Mutating a nanobody against UPF0235 protein GW756_03580

The target was the bacterial UPF0235 protein GW756_03580.

Target sequence: MEFLASLKAQLKSKKDLKLKVKVTPSAPRSEIFDQLADGTLKVRLQAPPENGKANKALLKLLQKEFNAEAEIISGETSSKKQIRLDSREEP

Starting nanobody, numbered sequentially along the chain: QVQLQESGGGLVQAGGSLRLSCAASGSTISNYITGWYRQAPGKEREFVAGIARSGDTDYADSVKGRFTISRDNAKNTVYLQMNSLKPEDTAVYYCAVRESPTRYGFPYRARRYSYWGQGTQVTVSS

Backbone model:
Amino acid sequence: MEFLASLKAQLKSKKDLKLKVKVTPSAPRSEIFDQLADGTLKVRLQAPPENGKANKALLKLLQKEFNAEAEIISGETSSKKQIRLDSREEP
Amino acid sequence: QVQLQESGGGLVQAGGSLRLSCAASGSTISNYITGWYRQAPGKEREFVAGIARSGDTDYADSVKGRFTISRDNAKNTVYLQMNSLKPEDTAVYYCAVRESPTRYGFPYRARRYSYWGQGTQVTVSS
């Protein structure tokens, strides 16, 4: 998806990036599948709806997709969350 | 607002073990992300291990399988158990913490951490 390539390029250049995500838990597979007009990423997670399990699955998915460290900075108990990514790559 | 005191460093022979402690005062350690960092003379400070508020941990590749980070909320202390020590582990070890608005995730970059201990020397002889 071209929006993911753009975000990865921004992360590589700036070394960190803030993302907005909207999460749907209890899906058949975990994936980033769309981006809303405001830039929010739509994410499905295989994990059950409990916030702790879905939150851990979300971070694992984002860390793998972006090759980055991830933390939830807001929206821990909400379907809409803000994420900070820190690049693992050196300049 | 929070003060950190490392202890447990010292001189140990290669293959030996040490347990470092990072005792916190002035605030509750469970509200913070905690990282351990180390710095050898003439080198940049490097990430060793981290623990999120959730209890999830991660480690630098160079220490995986040998070092274990843990947190004891009752003692307001974070530990670094260091086994199978090598001369390359010789450094000053620092604990560092940062407030996190959520329980999930932590950064590896030292500049993200707000409060630092004074450091404890670990020397591993061959």
């Amino acid at each position: 998806m071209e929006f993911l390539a753009s975000l990865k390029a921004q992360l590589k250049s700036k070394k960190d990036l803030k993302l907005k995500v909207k999460v749907t838990p209890s899906a058949p597979r975990s994936e980033i599948f769309d981006q809303l007009a405001d830039g929010t990423l739509k994410v499905r997670l295989q994990a059950p709806p409990e916030n702790g399990k879905a939150n851990k699955a979300l971070l694992k998915l984002l860390q793998k997709e972006f090759n980055a460290e991830a933390e939830i900075i807001s929206g821990e108990t909400s379907s809409k969350k803000q994420i900070r990514l820190d690049s693992r790559e050196e300049p | 607002q929070v003060q950190l005191q490392e202890s447990g460093g010292g001189l140990v022979q290669a293959g030996g073990s040490l347990r470092l402690s990072c005792a916190a005062s002035g605030s509750t350690i469970s509200n913070y992300i905690t990282g351990w960092y180390r710095q050898a003379p003439g080198k940049e400070r490097e990430f060793v291990a981290g623990i999120a508020r959730s209890g999830d941990t991660d480690y630098a590749d160079s220490v995986k399988g040998r070092f274990t980070i843990s947190r004891d909320n009752a003692k307001n202390t974070v530990y670094l158990q260091m086994n199978s020590l090598k001369p390359e582990d010789t450094a000053v070890y620092y604990c560092a913490v940062r407030e996190s608005p959520t329980r999930y995730g932590f950064p590896y970059r030292a500049r993200r951490y707000s409060y630092w201990g004074q450091g404890t020397q670990v020397t591993v002889s061959s």

All structures and binding outcomes described here are computational predictions, and none has been measured.

The first variant carried Y108R in CDR3 and was expected to enhance affinity over the starting nanobody. Tyr108 had packed against Glu69, on a strand of the target. Arginine kept that packing and added a salt bridge to the same glutamate, a gain that probably outweighed having its positive charge near the target's Arg88. This variant became the parent, the design on which further mutations were made.

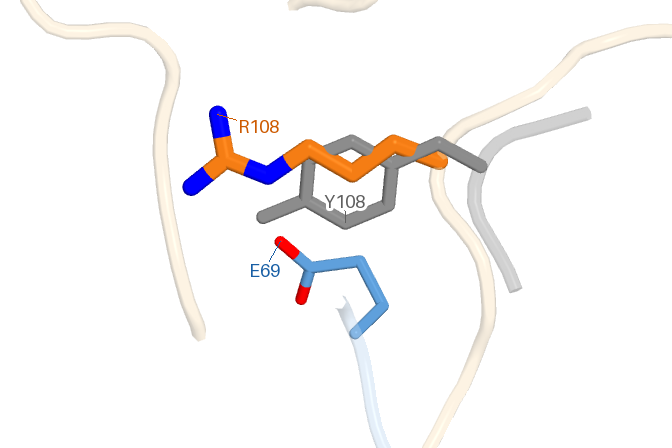
Y108R is shown with the target's Glu69, with the old side chain in gray, the new one in orange and target residues in blue. Dashes in these pictures mark polar contacts in a single prediction; the description keeps to bonds found in a majority of the models.

R98Y, R103H and R112N, made together in CDR3, were predicted to be highly damaging. In the parent, Arg98 formed a salt bridge with the target's Glu71, Arg103 with its Glu76, and Arg112 with its Asp16 and Asp86. The variant could not be placed on the target with confidence. Stripping so much positive charge from a loop facing acidic residues was a likely cause, though the individual effects could not be separated.

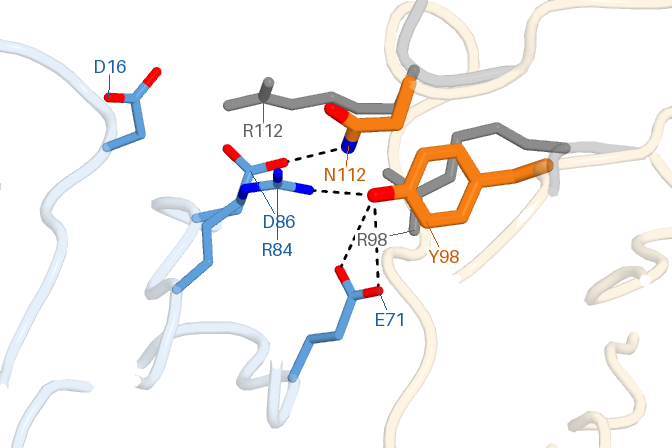
R112N and R98Y are shown with the target's Asp16, Glu71, Arg84 and Asp86.

A variant combining I33V in CDR1, D56N in CDR2 and S100V in CDR3 was expected to be a much weaker binder. Ile33 and Ser100 had only grazed the target's Glu71, whereas the binder's Asp56 packed against the target's helical Lys56 and formed a salt bridge with it. No reliable binding mode emerged. Neutralizing the aspartate was the most obvious chemical loss, but any of the three mutations could have contributed.

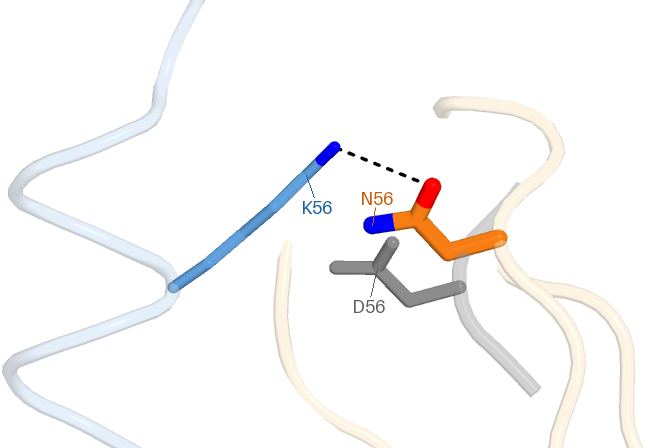
D56N is shown with the target's Lys56.

R112L alone was predicted to reduce affinity sharply. Arg112 had paired with the target's Asp16 and Asp86, while also lying near its Arg84. Leucine can offer those carboxylates neither charge nor hydrogen bonds, and the variant had no dependable placement. The attraction to the aspartates apparently mattered more than any repulsion from the neighboring arginine.

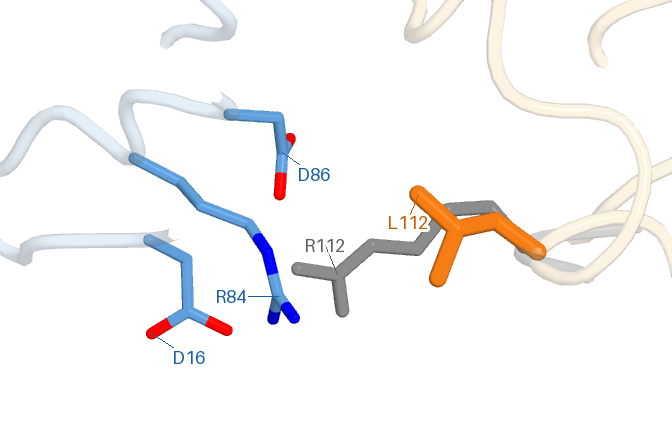
R112L is shown with the target's Asp16, Arg84 and Asp86.

The CDR3 pair R108W and R109K was also expected to weaken binding greatly. The parent's Arg108 and Arg109 formed salt bridges with the target's Glu69 and Asp86, respectively. Tryptophan removed the first charge, while lysine kept the second on a smaller group with fewer hydrogen bond donors. The modelled complex was too uncertain to show which change mattered more.

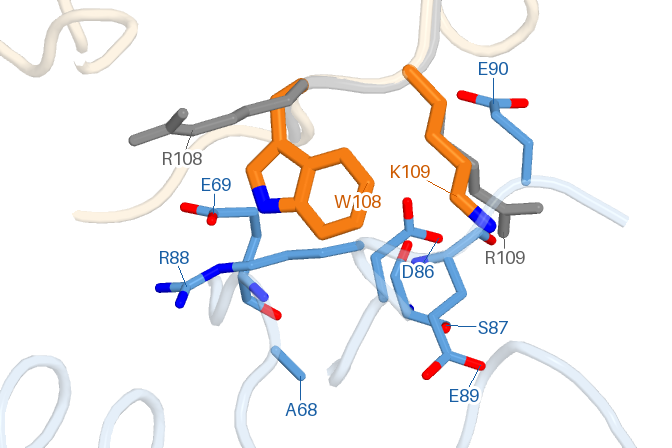
R109K and R108W are shown laid onto the parent's pose, with the target's Ala68, Glu69, Asp86, Ser87, Arg88, Glu89 and Glu90.

Tried by itself, I33V was predicted to be advantageous. Ile33 in CDR1 had brushed the target's Glu71, and the shorter valine made no persistent contact with the target, so the contacts did not explain the gain. The result did suggest that the earlier triple variant had suffered from D56N, S100V or the combination. Val33 was carried into the new parent.

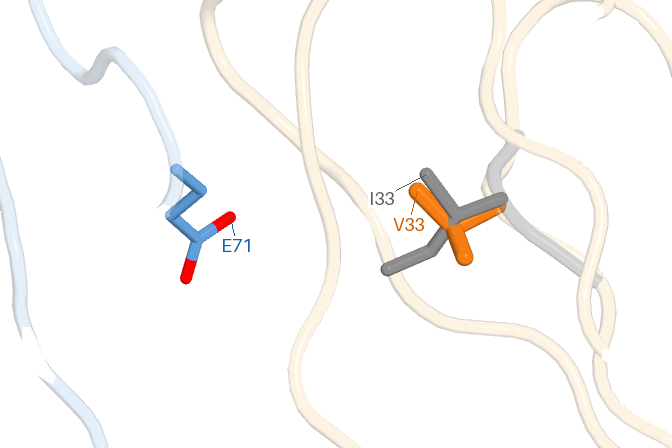
I33V is shown with the target's Glu71.

With R103L in CDR3, the nanobody was expected to be a far weaker binder. Arg103 had held Glu76, in a target loop, through both a salt bridge and a hydrogen bond from its own backbone. Leucine retains the backbone groups but cannot form the ion pair, and no credible complex was obtained. This suggested that the side chain helped hold this part of CDR3 in place.

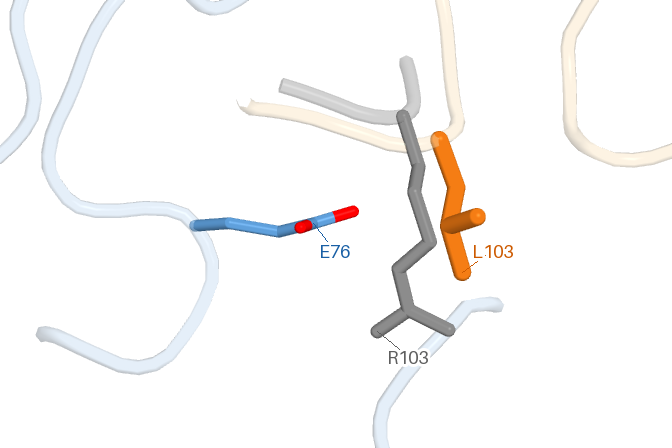
R103L is shown with the target's Glu76.

R103V, at the same position, was likewise predicted to be severely damaging. Valine is short, nonpolar and branched close to the backbone, so it could not reproduce the arginine's salt bridge to the target's Glu76 and may also have constrained the loop. Its placement on the target was again uncertain.

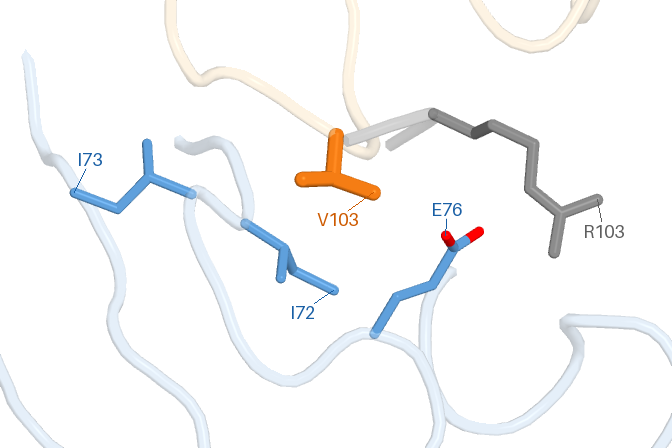
R103V is shown with the target's Ile72, Ile73 and Glu76.

Next came T102V in CDR3, which was expected to reduce affinity substantially. Thr102 had hydrogen bonded to the backbone of the target's Ile72 and packed against Ile72, Ile73 and Glu76. Valine has nearly the same shape, with a methyl in place of the hydroxyl. It still touched Ile72 and Glu76 but lost the hydrogen bond and the Ile73 contact. Nearby, the binder's Pro101 and Tyr104 lost their packing on the target's Ile73 and Asn55, respectively, and new contacts elsewhere did not compensate. The hydroxyl probably kept the loop aligned with the target strand.

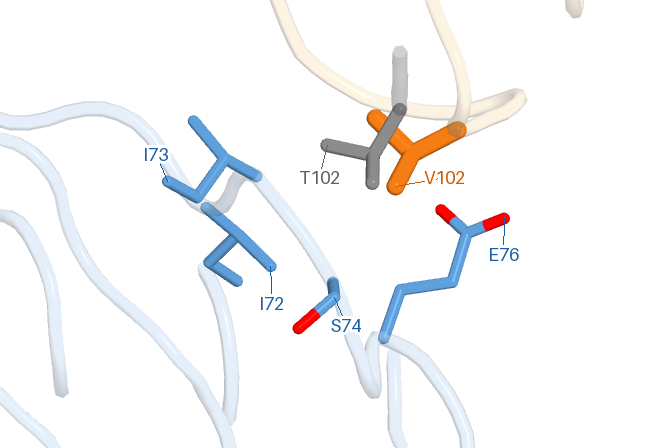
T102V is shown with the target's Ile72, Ile73, Ser74 and Glu76.

For R103K, the prediction was a large loss of affinity. Lysine preserved the positive charge but made only glancing contact with the target's Glu76, without the arginine's salt bridge or backbone hydrogen bond. The binder's Arg109 also stopped packing on the target's Ser87 and Glu90. Taken with the leucine and valine results, this implied that position 103 needed arginine's reach or hydrogen bonding geometry, and that charge alone was insufficient.

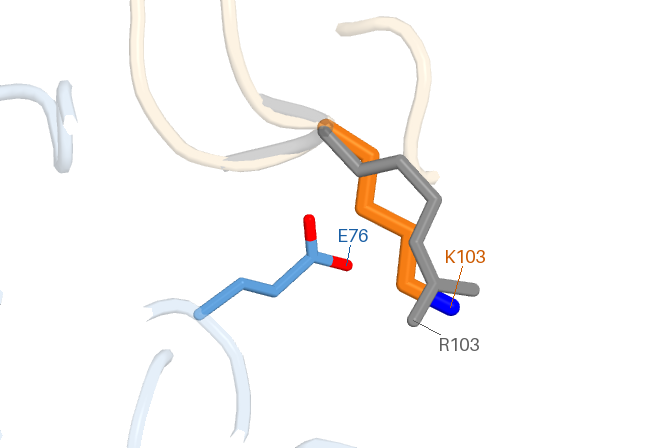
R103K is shown with the target's Glu76.

P101L in CDR3 was predicted to be strongly damaging. Pro101 had packed against the target's Ile73, whereas leucine, although larger and hydrophobic, found no stable contact. Proline's ring restricts the backbone, so it may have contributed by shaping the loop as well as by supplying a nonpolar surface.

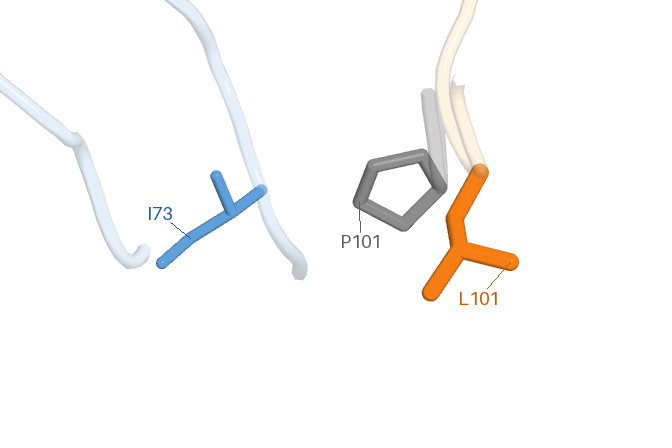
P101L is shown with the target's Ile73.

Three CDR3 mutations, S100N, A110Q and R112T, gave a variant expected to bind much more weakly. Ser100 and Ala110 had made only marginal contact with the target's Glu71 and Glu90, respectively, while Arg112 packed against Asp16 and Asp86 of the target and formed salt bridges with both. The variant's binding mode could not be established. Losing the charge at 112 fitted the R112L result, although the larger side chains at 100 and 110 may also have interfered.

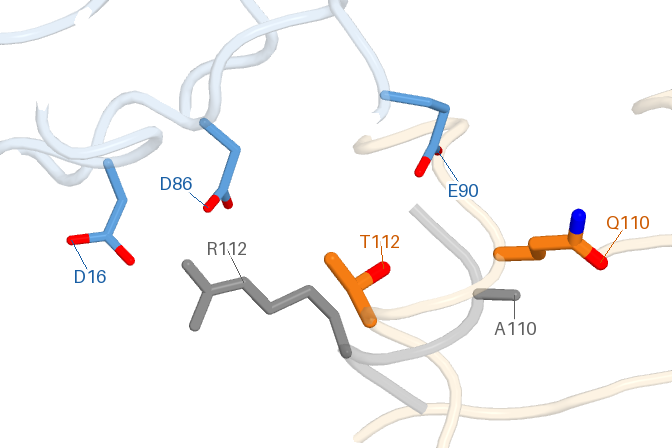
R112T and A110Q are shown with the target's Asp16, Asp86 and Glu90.

Combining D58S in CDR2 with R98L and R109K in CDR3 was expected to reduce affinity markedly. Serine removed the like-charge pairing of Asp58 with the target's Glu69, but Leu98 gave up the salt bridge to the target's Glu71. Lys109 kept the arginine's links to the target's Glu90 and Ser87 backbone while losing those to Lys15, Asp86 and Glu89. The binder's Arg112 also traded the target's Asp16 for Glu71. These disruptions probably outweighed any relief of repulsion, though no single mutation could be blamed.

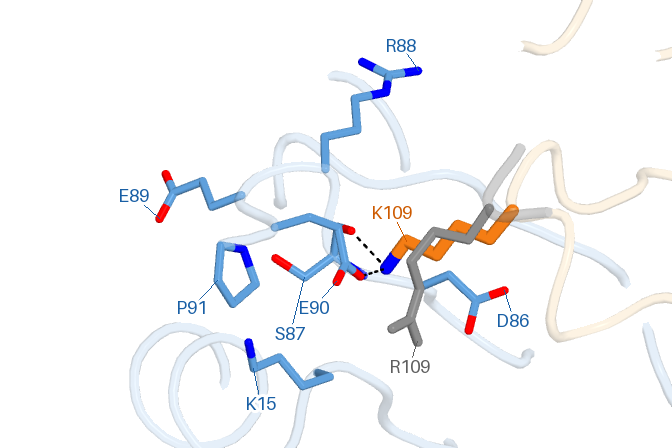
R109K is shown with the target's Lys15, Asp86, Ser87, Arg88, Glu89, Glu90 and Pro91.

D56N on its own was predicted to be very damaging. In this parent the binder's Asp56 packed against the target's Lys56, although the salt bridge seen earlier was absent. Asparagine is similar in size but neutral, and the variant could not be positioned reliably. A negative charge near the lysine therefore seemed to matter even without a close ion pair, and its removal could have accounted for the earlier result with I33V and S100V.

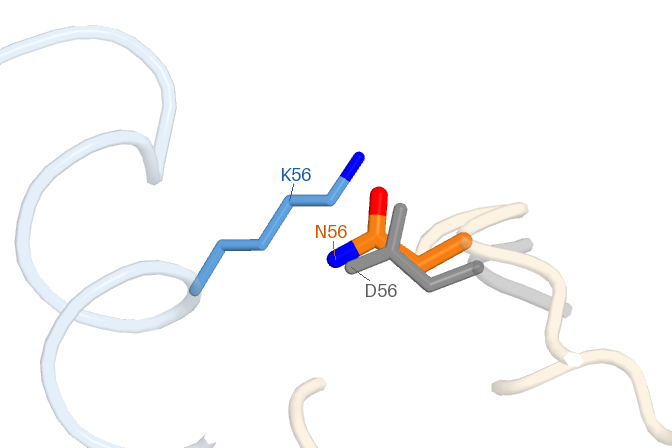
D56N is shown with the target's Lys56.

The Y104T variant, altered in CDR3, was expected to be a much poorer binder. Tyr104 had packed against the target's Gly52, Asn55, Ile72 and Glu76, and its backbone hydrogen bonded to that of Ile72. Threonine is too small to span this surface between helix and strand, and no convincing complex was predicted. The aromatic ring probably served as an anchor that also supported the backbone pairing.

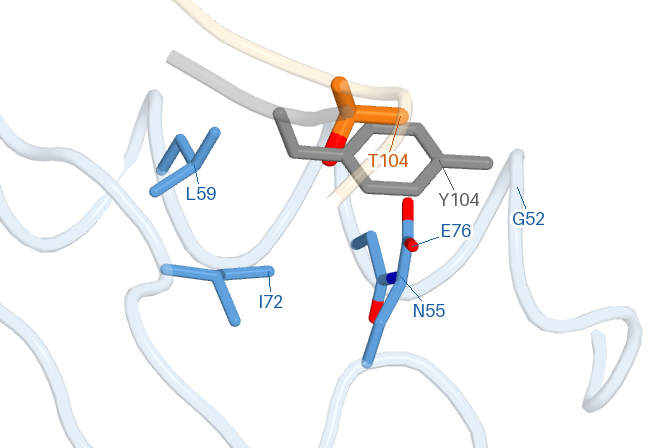
Y104T is shown with the target's Gly52, Asn55, Leu59, Ile72 and Glu76.

S100A and R112K together in CDR3 were expected to enhance affinity. Alanine gave up the serine's faint contact with the target's Glu71. Lys112 kept the salt bridges to the target's Asp16 and Asp86 and the packing on Asp86, and it no longer placed a positive charge close to the target's Arg84. Keeping the attraction while easing the repulsion was a plausible explanation, but neither mutation was tried alone. Both passed into the new parent.

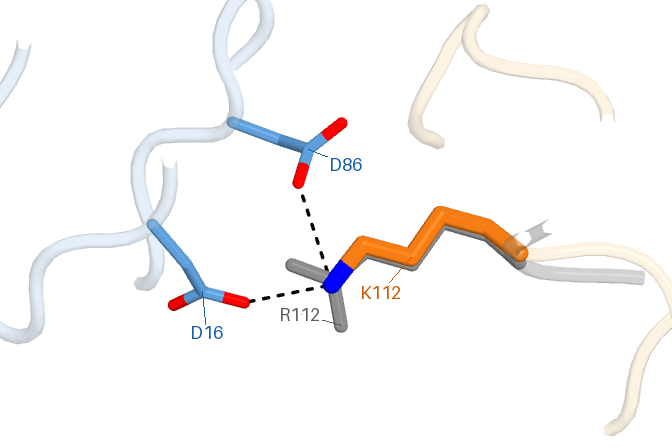
R112K is shown with the target's Asp16 and Asp86.

P101I with R108Y, both in CDR3, was predicted to reduce affinity considerably. Isoleucine packed on the target's Ile73 as proline had. Tyrosine, the original residue at 108, made a backbone hydrogen bond to the target's Glu69 but lost the arginine's packing and salt bridge there. The nanobody shifted on the target, and its Asp56 no longer packed against the target's Lys56. Earlier variants had favored both Pro101 and Arg108, so either replacement could have contributed.

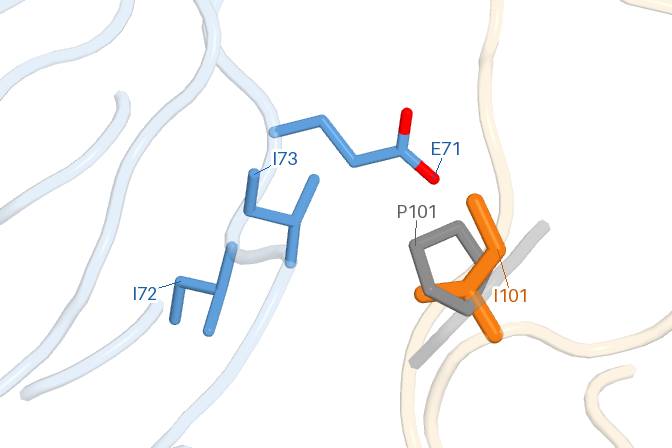
P101I is shown with the target's Glu71, Ile72 and Ile73.

A variant with S54D and D58Y in CDR2 and P107F in CDR3 was expected to be a stronger binder. Ser54 had made no lasting contact, whereas Asp54 formed a salt bridge with the target's Lys56. Tyr58 made no steady contact but removed a negative charge near the target's Glu69. Pro107 had packed only on the target's Asp86, while the phenylalanine ring spread across Glu69, Ala70, Glu71, Arg84 and Asp86. The binder's Phe106 and Arg108 gained backbone hydrogen bonds to the target's Ala70 and Glu69, respectively, although Arg103 lost its salt bridge to the target's Glu76. Each mutation offered a plausible benefit, but none was isolated, and all three were carried forward.

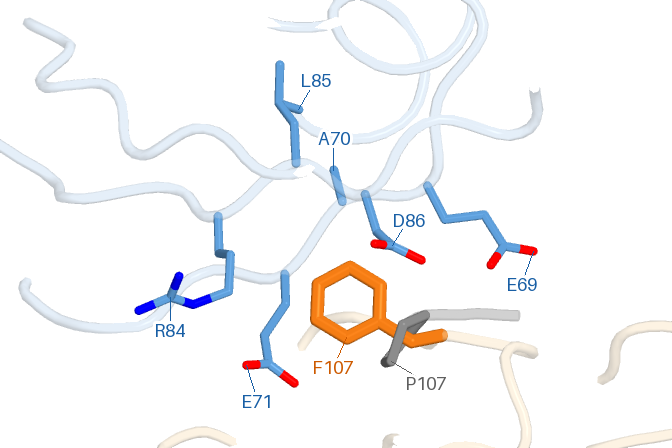
P107F is shown with the target's Glu69, Ala70, Glu71, Arg84, Leu85 and Asp86.

G105P in CDR3 was predicted to be highly damaging. Gly105 had lightly touched the target's Leu59, Ala70 and Glu71, and it lay between Tyr104 and Phe106, whose backbones both hydrogen bonded to the target strand. Proline adds bulk, lacks an amide hydrogen and cannot adopt many of glycine's conformations, so it may have disrupted that pairing. The variant had no well-defined position on the target, and the parent was retained.

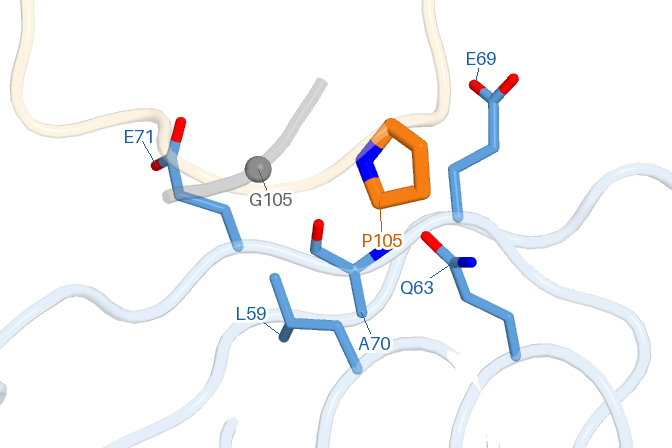
G105P is shown laid onto the parent's pose, with the target's Leu59, Gln63, Glu69, Ala70 and Glu71.

The best design overall carried I33V, S54D, D58Y, S100A, P107F, Y108R and R112K. It was expected to be a much stronger binder than the starting nanobody, and its interface was predicted with confidence.

Final sequence: QVQLQESGGGLVQAGGSLRLSCAASGSTISNYVTGWYRQAPGKEREFVAGIARDGDTYYADSVKGRFTISRDNAKNTVYLQMNSLKPEDTAVYYCAVREAPTRYGFFRRARKYSYWGQGTQVTVSS

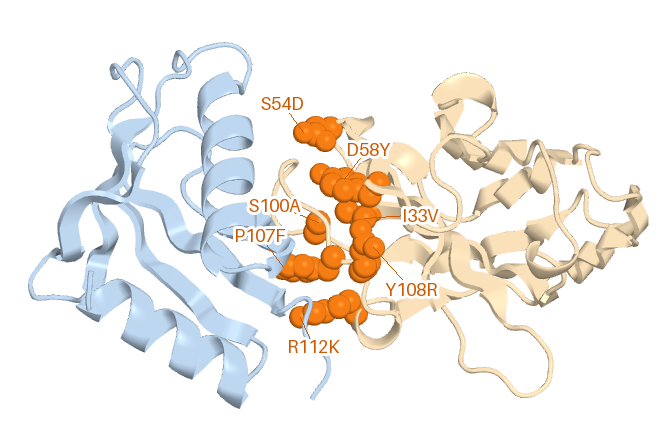
The final complex is shown with the target in pale blue, the binder in pale orange and the side chains that differ from the start as orange spheres.

The predictions favored a binder whose CDR3 lay along the target strand from Glu69 to Ile73. That stretch of the binder called for proline at 101, a hydroxyl at 102 to reach the target's Ile72 backbone, a large aromatic at 104 and glycine at 105, with the backbones of 104 and 106 free to pair with the strand. Phenylalanine at 107 added broad packing as part of a favorable combination.

Around this core, the predictions favored complementary charges. On the binder, Arg98 met the target's Glu71, Arg108 its Glu69, Arg109 its Asp86 and Glu90, Arg111 its Asp86, and Lys112 its Asp16 and Asp86. Arginine was also preferred at 103, near the target's Glu76, although that salt bridge was absent from the final model. The target's Lys56 called for the opposite charge, supplied by Asp54 and Asp56 in CDR2. The changes to avoid were neutralizing the binder's charges at 56, 103, 108 or 112, removing the hydroxyl at 102, shrinking the ring at 104, and replacing Pro101 with leucine or Gly105 with proline. Lysine was not a general substitute for arginine: it belonged to a favored variant at 112 but was predicted to be damaging at 103, and it appeared only in disfavored combinations at 109.